# Interface edits in a minibinder against a HicB antitoxin

The starting design is a helical minibinder of 63 residues, modelled against a type II toxin-antitoxin system HicB family antitoxin from Bacteroidales.

Target: MKKKVKAIISKSDTGFVIMMEGFDWAMSYGDTLEEAKADFENFPQEYIEMSKEAGKEIPPELNNGELEFEYVYDLSGFFKQFPFISATALAKRLGINEGLMRRYKSGCAPVGEMQKKKILDGVHAIGKELLSVQF

Starting design: DDEAEFFVRLIRRRLLRELRERGGSHVRKMMGPYARVFKEKFGSERVKRNLRRMEREIQALAQ

The predicted pose of the binder on its target:
């Protein structure tokens, strides 16, 4: 019943931007990730209401508001959400060119699918190590 | 054209709500991302002028 769609988290100068994959009109902003998500999740209903008011056909991409968002980071949003993770240090850990990783952080370079998976796997491996830490 | 005006009205509605709830400094942070996407998708100078007018109106109300 609900349509799964990706919502892409990226950075802005002052906060976070979220955009719906496949429907570029759906864009939101928040000072924090949680605020950006809340703003984003209101967008489809607002678009639908305005479409009805204007007598316009509701875009099928919105599935009449029956959407389930899968939030995914681009790397600029990832590093903004986790500022304690050094792009240089992560690149060294993963065997990725440091300059390239800095461009990923700034949003200046596209990230190929194989590279995304390599980075994701590395981040998940670090997460497992962190869970095992004791004090 | 009709799509562009529809989008401008949608953005305006969202920004006015945020102005009431969060204030003018927050709205100014929102306008940059929206303006960039809007300008890239719509190349008409008439549409760009409408976007700039909306920006000025929102900033004036945020004072």
């Amino acid at each position: 019943m609900k349509k799964k769609v990706k919502a892409i988290i990226s950075k802005s100068d002052t906060g976070f931007v979220i955009m719906m994959e496949g429907f570029d009109w759906a864009m939101s902003y928040g000072d924090t990730l949680e605020e950006a998500k809340a703003d984003f999740e209101n967008f489809p209903q607002e678009y639908i209401e305005m479409s009805k008011e204007a007598g316009k056909e509701i875009p099928p991409e919105l599935n009449n508001g029956e959407l389930e968002f899968e939030y995914v980071y681009d790397l600029s949003g990832f590093f903004k959400q986790f500022p304690f993770i050094s792009a240089t240090a992560l690149a060294k850990r993963l065997g990725i060119n440091e300059g390239l990783m800095r461009r990923y952080k700034s949003g200046c370079a596209p990230v190929g699918e194989m590279q995304k998976k390599k980075i994701l796997d590395g981040v998940h491996a670090i997460g497992k190590e962190l869970l095992s830490v004791q004090f | 054209d009709d799509e562009a005006e529809f989008f401008v009205r949608l953005i305006r509605r969202r920004l006015l709500r945020e102005l009431r709830e969060r204030g003018g400094s927050h709205v100014r942070k929102m306008m940059g991302p929206y303006a960039r996407v809007f300008k890239e998708k719509f190349g008409s100078e008439r549409v760009k002028r409408n976007l700039r007018r909306m920006e000025r109106e929102i900033q004036a109300l945020a004072q």

The binder's first helix lays F6 and L10 against a target helix, on a hydrophobic patch around Y47 and M50. Binder R13, R14, R17 and R22 form salt bridges with acidic residues along that helix. The binder's second helix crosses the target strand carrying M27 and Y29 and reaches the loop at D24 and W25. All structures and binding effects described here are computed estimates, which only experiments could confirm.

1. The variant F7Y/R9I/L10S/R22M has far lower predicted affinity than the start. It cannot be placed reliably, so only the old contacts offer clues. Binder L10 lies against target F43, E46, Y47 and M50, a largely nonpolar surface that a small, polar serine would cover poorly. R22M also removes the charge paired with target E35, and any of the four edits may contribute.

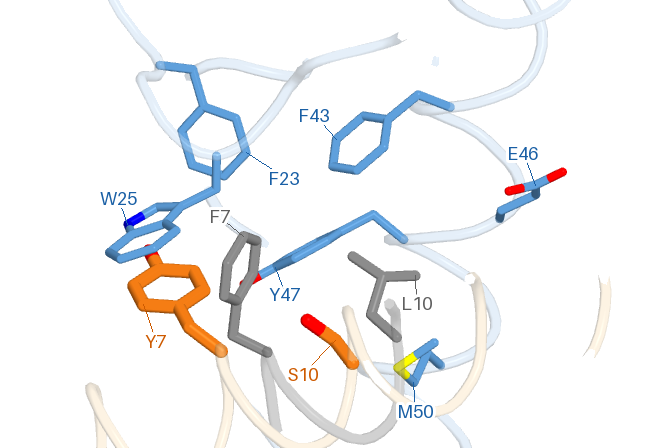
Binder edits F7Y/L10S near target W25, F43, Y47 and M50, with old side chains in gray, new ones in orange and target residues in blue. Dashes in these pictures mark polar contacts in a single prediction; only those that persist from model to model count as bonds in the text.

2. With R17H/E18N, predicted affinity is about unchanged, and the start remains the best design so far. Binder H17 gives up arginine's salt bridges to target D39 and E46, while N18 removes a negative charge close to target D39. Lost attraction and relieved repulsion may cancel, or neither may matter much.

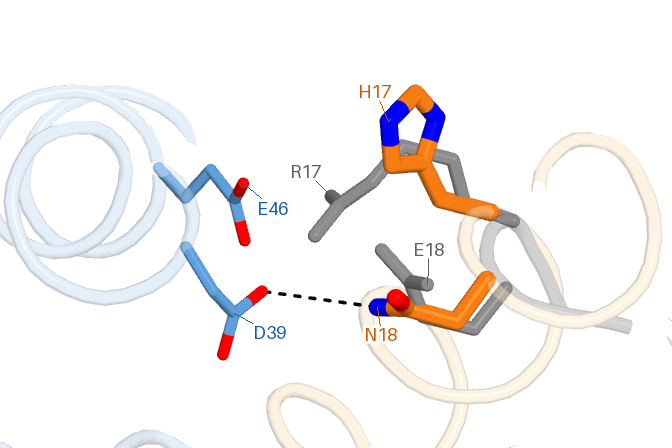
Binder edits R17H/E18N beside target D39 and E46.

3. K29M/K41V is expected to be a far weaker binder than the start. Binder K29 normally pairs with target D31 and K41 with target D24, and both lysines also lean on aromatic rings. The variant has no dependable pose, but neither replacement can form a salt bridge, which may loosen the second helix at both ends.

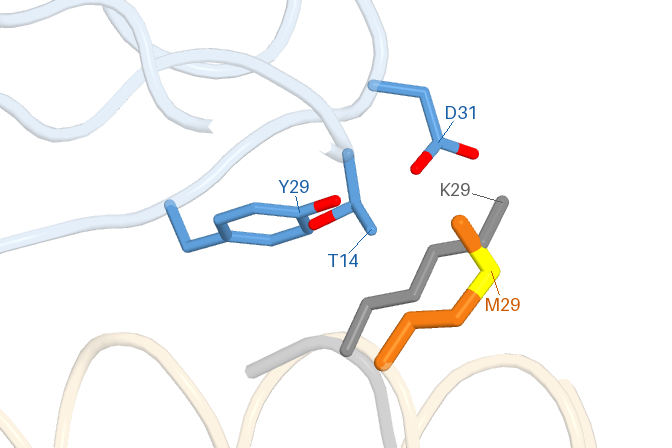
Binder edit K29M with target T14, Y29 and D31.

4. R13Y/R22K/K29Y/Y34N ranks far worse than the start, and its position on the target is uncertain. The new tyrosines cannot reproduce the salt bridges to target E53 and D31. Asparagine is probably too short to replace binder Y34, which rests on target M27 and hydrogen bonds to its backbone. These effects cannot be separated.

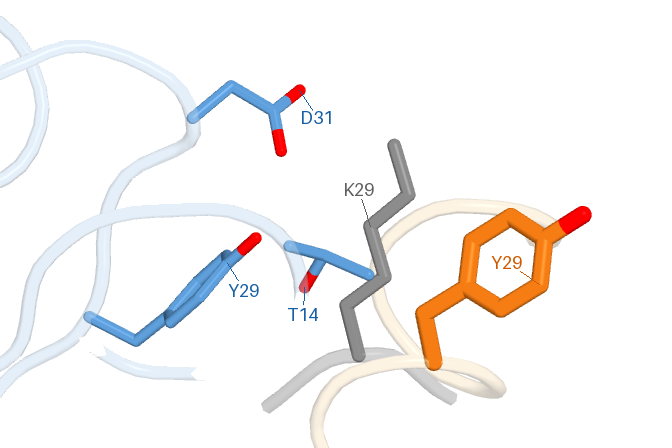
Binder edit K29Y, laid onto the earlier design's pose, near target T14, Y29 and D31.

5. The pair F7D/K41G is predicted to destabilize the starting complex. Both original residues touch target W25, and binder K41 also pairs with target D24. No clear binding mode emerges, but an aspartate and a glycine would plausibly leave the tryptophan poorly covered, and glycine also tends to weaken helices.

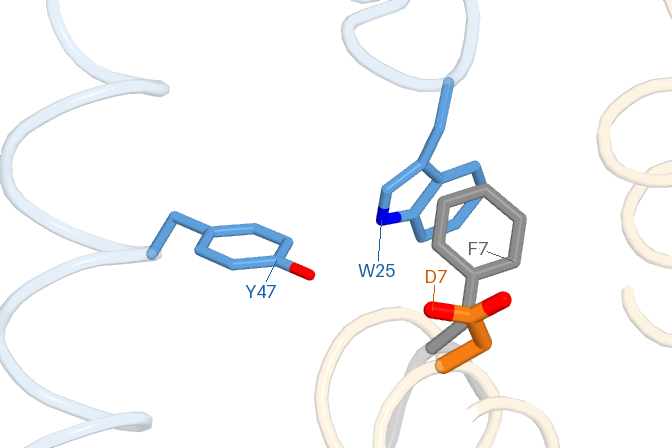
Binder edit F7D beside target W25 and Y47.

6. R9I/R14V is a far poorer predicted binder than the start, with no trustworthy placement. Binder R9 only grazes the target, whereas R14 bridges target D39 and E46, hydrogen bonds to the D39 backbone and lies against F43. Valine has neither the reach nor the charge for that role, making R14V the likelier cause.

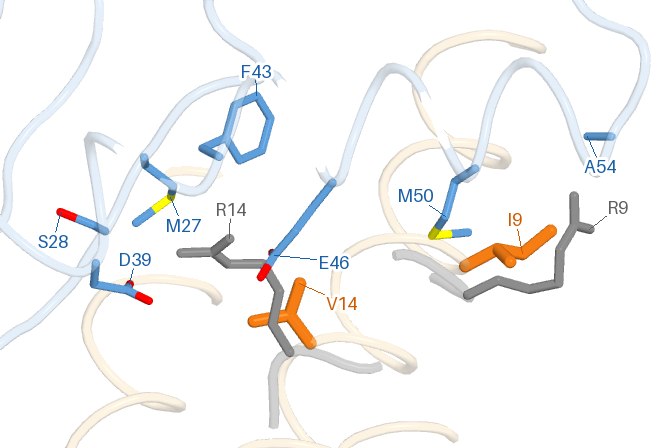
Binder edits R9I/R14V with target D39, F43, E46, M50 and A54.

7. For F6L/R14Y, predicted affinity is far lower than at the start. The new contacts are unresolved. Binder F6 spans target Y47, M50, S51, A54 and K56, a surface that leucine may fill less completely. At binder position 14, tyrosine offers bulk but no positive charge for the neighbouring target acids.

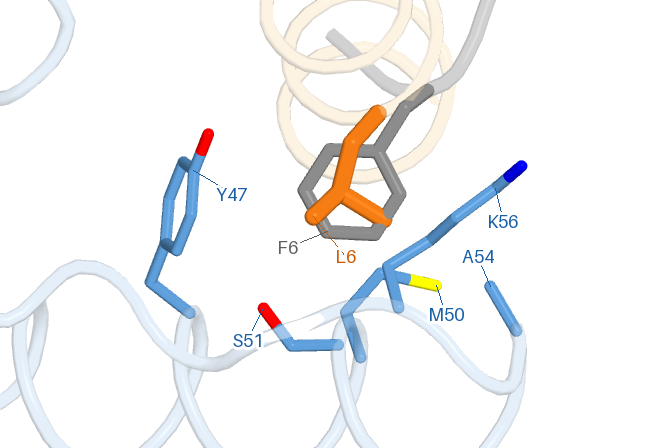
Binder edit F6L among target Y47, M50, S51, A54 and K56.

8. F7M/L10F is predicted to stabilize the complex and becomes the best design so far, so both edits are carried forward. Binder M7 keeps the contact with target W25 and also reaches Y47. Binder F10 meets the same target residues as leucine, F43, E46, Y47 and M50, with a larger aromatic face. The ring and the flexible methionine may together fill this patch more snugly.

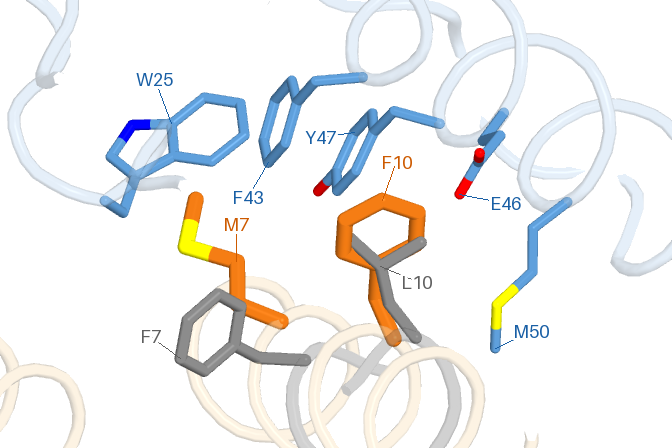
Binder edits F7M/L10F against target W25, F43, E46, Y47 and M50.

9. Adding S25K/V37Q gives a variant that ranks worse than the best design so far. Binder position 25 makes no lasting target contact with either side chain. Binder Q37 keeps valine's contacts with target M19 and M27 and adds a hydrogen bond to the D24 backbone. That bond may not repay the cost of placing an amide against methionines. Elsewhere, binder R22 loses a salt bridge to target D31.

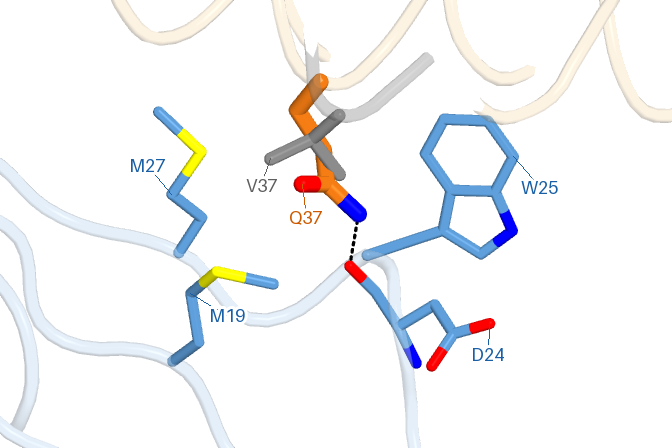
Binder edit V37Q with target M19, D24, W25 and M27.

10. F10L/H26G lowers predicted affinity relative to the best design so far. Leucine at binder position 10 still meets target F43, Y47 and M50 but misses E46, and glycine removes the contact of binder H26 with target Y29. The result fits a preference for phenylalanine at position 10, although the glycine could equally be responsible.

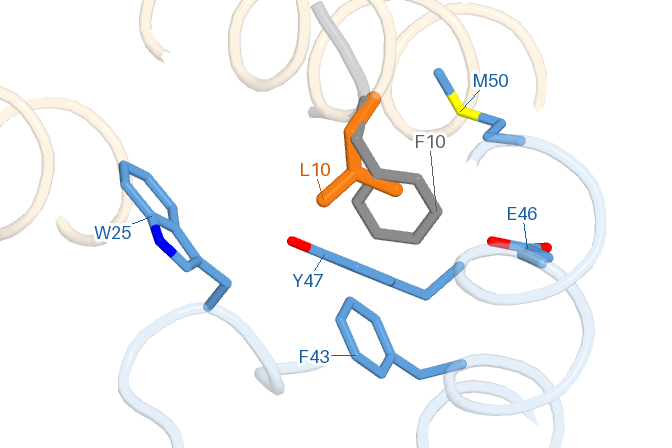
Binder edit F10L near target F43, E46, Y47 and M50.

11. M7Y/F10L/R14D/M30T is expected to be a much weaker binder than the best design so far, and it settles into no reliable pose. R14D puts a negative charge where arginine pairs with target D39 and E46, so repulsion is likely. The other edits may also disturb packing on target W25, Y29 and Y47.

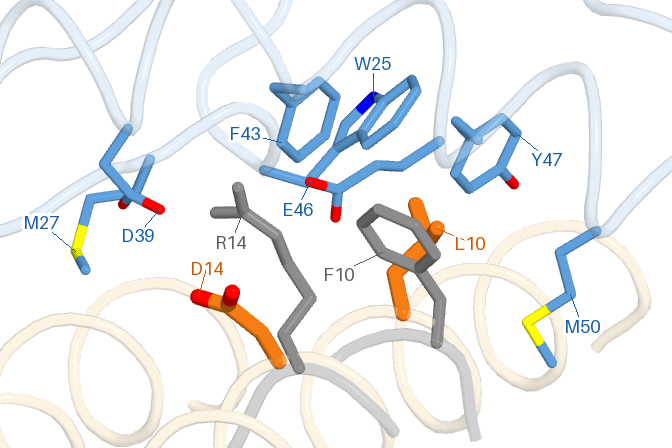
Binder edits F10L/R14D, laid onto the earlier design's pose, near target D39, F43, E46 and Y47.

12. R13K/R17W/Y34F/F42L makes a poorer predicted binder than the best design so far. Binder K13 loses the salt bridge to target E53, and W17 loses those to target D39 and E46. Binder F34 still rests on target M27 but lacks the hydroxyl for the backbone hydrogen bond, while L42 drops a faint contact with target W25. The combined loss of polar interactions is a plausible explanation.

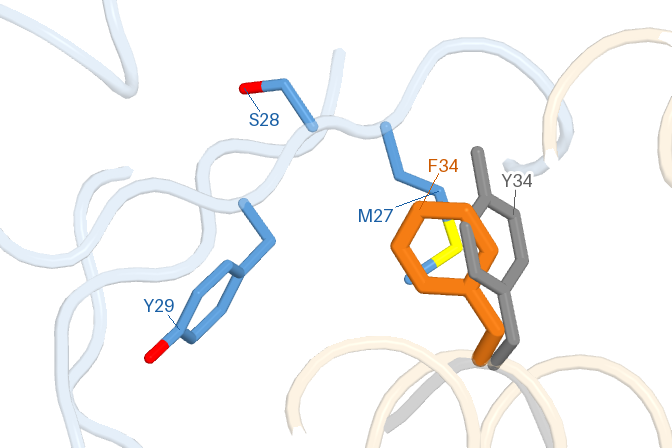
Binder edit Y34F beside target M27, S28 and Y29.

13. R9K/R22V/K41Q/F42W ranks worse than the best design so far. Binder W42 sits more fully on target W25, and position 9 stays peripheral. However, binder V22 forfeits the salt bridges to target D31 and E35, and Q41 touches target D24 without pairing charges. The added aromatic contact apparently does not make up for these losses.

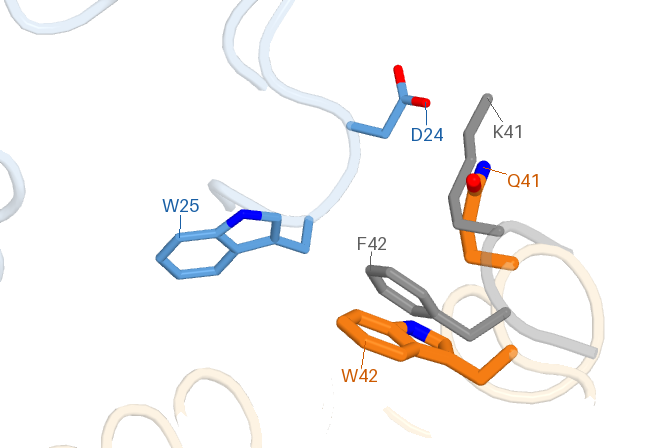
Binder edits K41Q/F42W with target D24 and W25.

14. With E18I/K29I/R49A/Q59E, predicted affinity is far higher, and all four edits pass into the new best design so far. E18I removes the negative charge near target D39. Binder I29 keeps its contact with target Y29 while giving up T14 and the D31 salt bridge, so that bridge is dispensable here. Binder R17, R22 and M30 gain packing on target E46, E35 and M27, respectively. Less repulsion and a nonpolar partner for the tyrosine may both help, but the contacts do not fully explain so large a gain. Binder positions 49 and 59, on the third helix, make no steady target contact and could act indirectly.

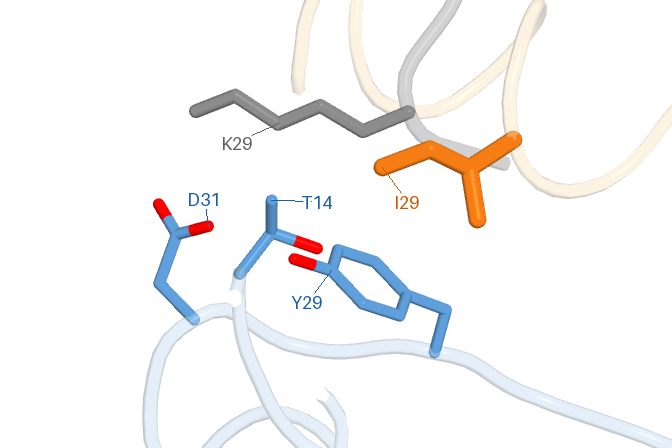
Binder edit K29I near target T14, Y29 and D31.

15. R14V/F38Y/K41I/F42I is predicted to destabilize the complex greatly compared with the best design so far. Binder V14 still touches target F43 but loses the salt bridges to D39 and E46 and a hydrogen bond to the M27 backbone. Binder I41 cannot pair with target D24, and positions 38, 41 and 42 all draw away from target W25. Lost charge pairing and thinner packing probably both count.

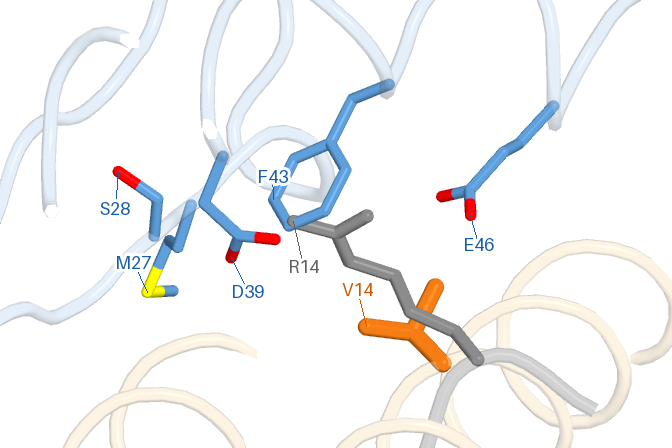
Binder edit R14V with target M27, D39, F43 and E46.

16. F6Y/F38Y is a far poorer predicted binder than the best design so far, although it adds only two hydroxyl groups. Binder Y6 gains hydrogen bonds to target S51 but leaves Y47, whereas binder Y38 stays on target W25. The larger change at position 6 suggests that the hydroxyl shifts the ring off a favorable hydrophobic seat, though F38Y may share the cost.

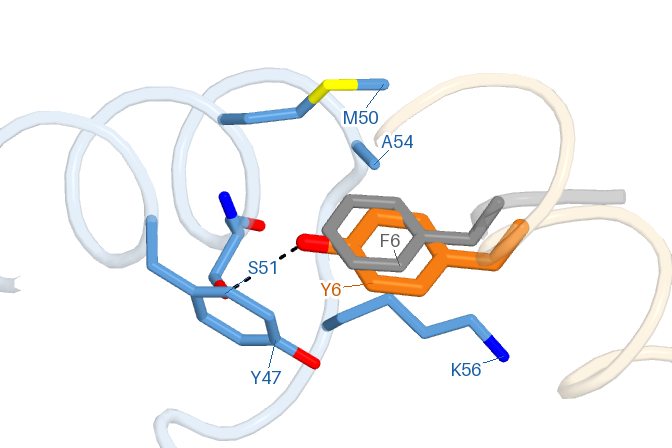
Binder edit F6Y among target Y47, M50, S51, A54 and K56.

The best design overall is variant 14, which carries F7M/L10F/E18I/K29I/R49A/Q59E. It ranks far better than the start, and its interface is predicted with confidence.

Final design: DDEAEFMVRFIRRRLLRILRERGGSHVRIMMGPYARVFKEKFGSERVKANLRRMEREIEALAQ

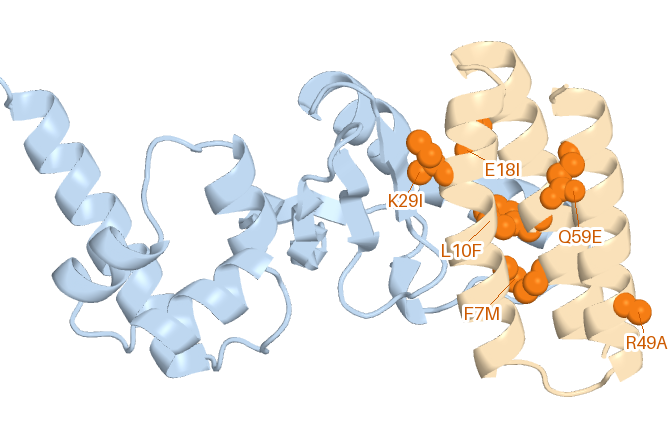
The whole final complex, with the target in pale blue, the binder in pale orange and side chains that differ from the start as orange spheres.

Against this target, the predictions favor a hydrophobic centre flanked by positive charge, although every variant combines edits and individual roles remain inferences. Binder F6, M7 and F10 supply nonpolar cover for the target surface around F43, Y47 and M50. Arginines at binder positions 13, 14, 17 and 22 meet the acidic row of target E53, E46, D39 and E35. Every variant that replaces binder R14 ranks far worse, while R17 appears more negotiable, and position 18 seems best left uncharged.

On the second helix and the loop after it, the predictions favor binder H26, I29 and M30 against target Y29, and Y34, V37, F38 and F42 around target W25. Binder Y34 also provides a hydrogen bond to the target backbone, and K41 pairs with target D24. The changes to avoid are polar groups at binder positions 6, 7, 10 and 37, negative charge facing the acidic helix, and the loss of several salt bridges at once. An added hydrogen bond is no assurance of higher predicted affinity when it makes a hydrophobic contact more polar.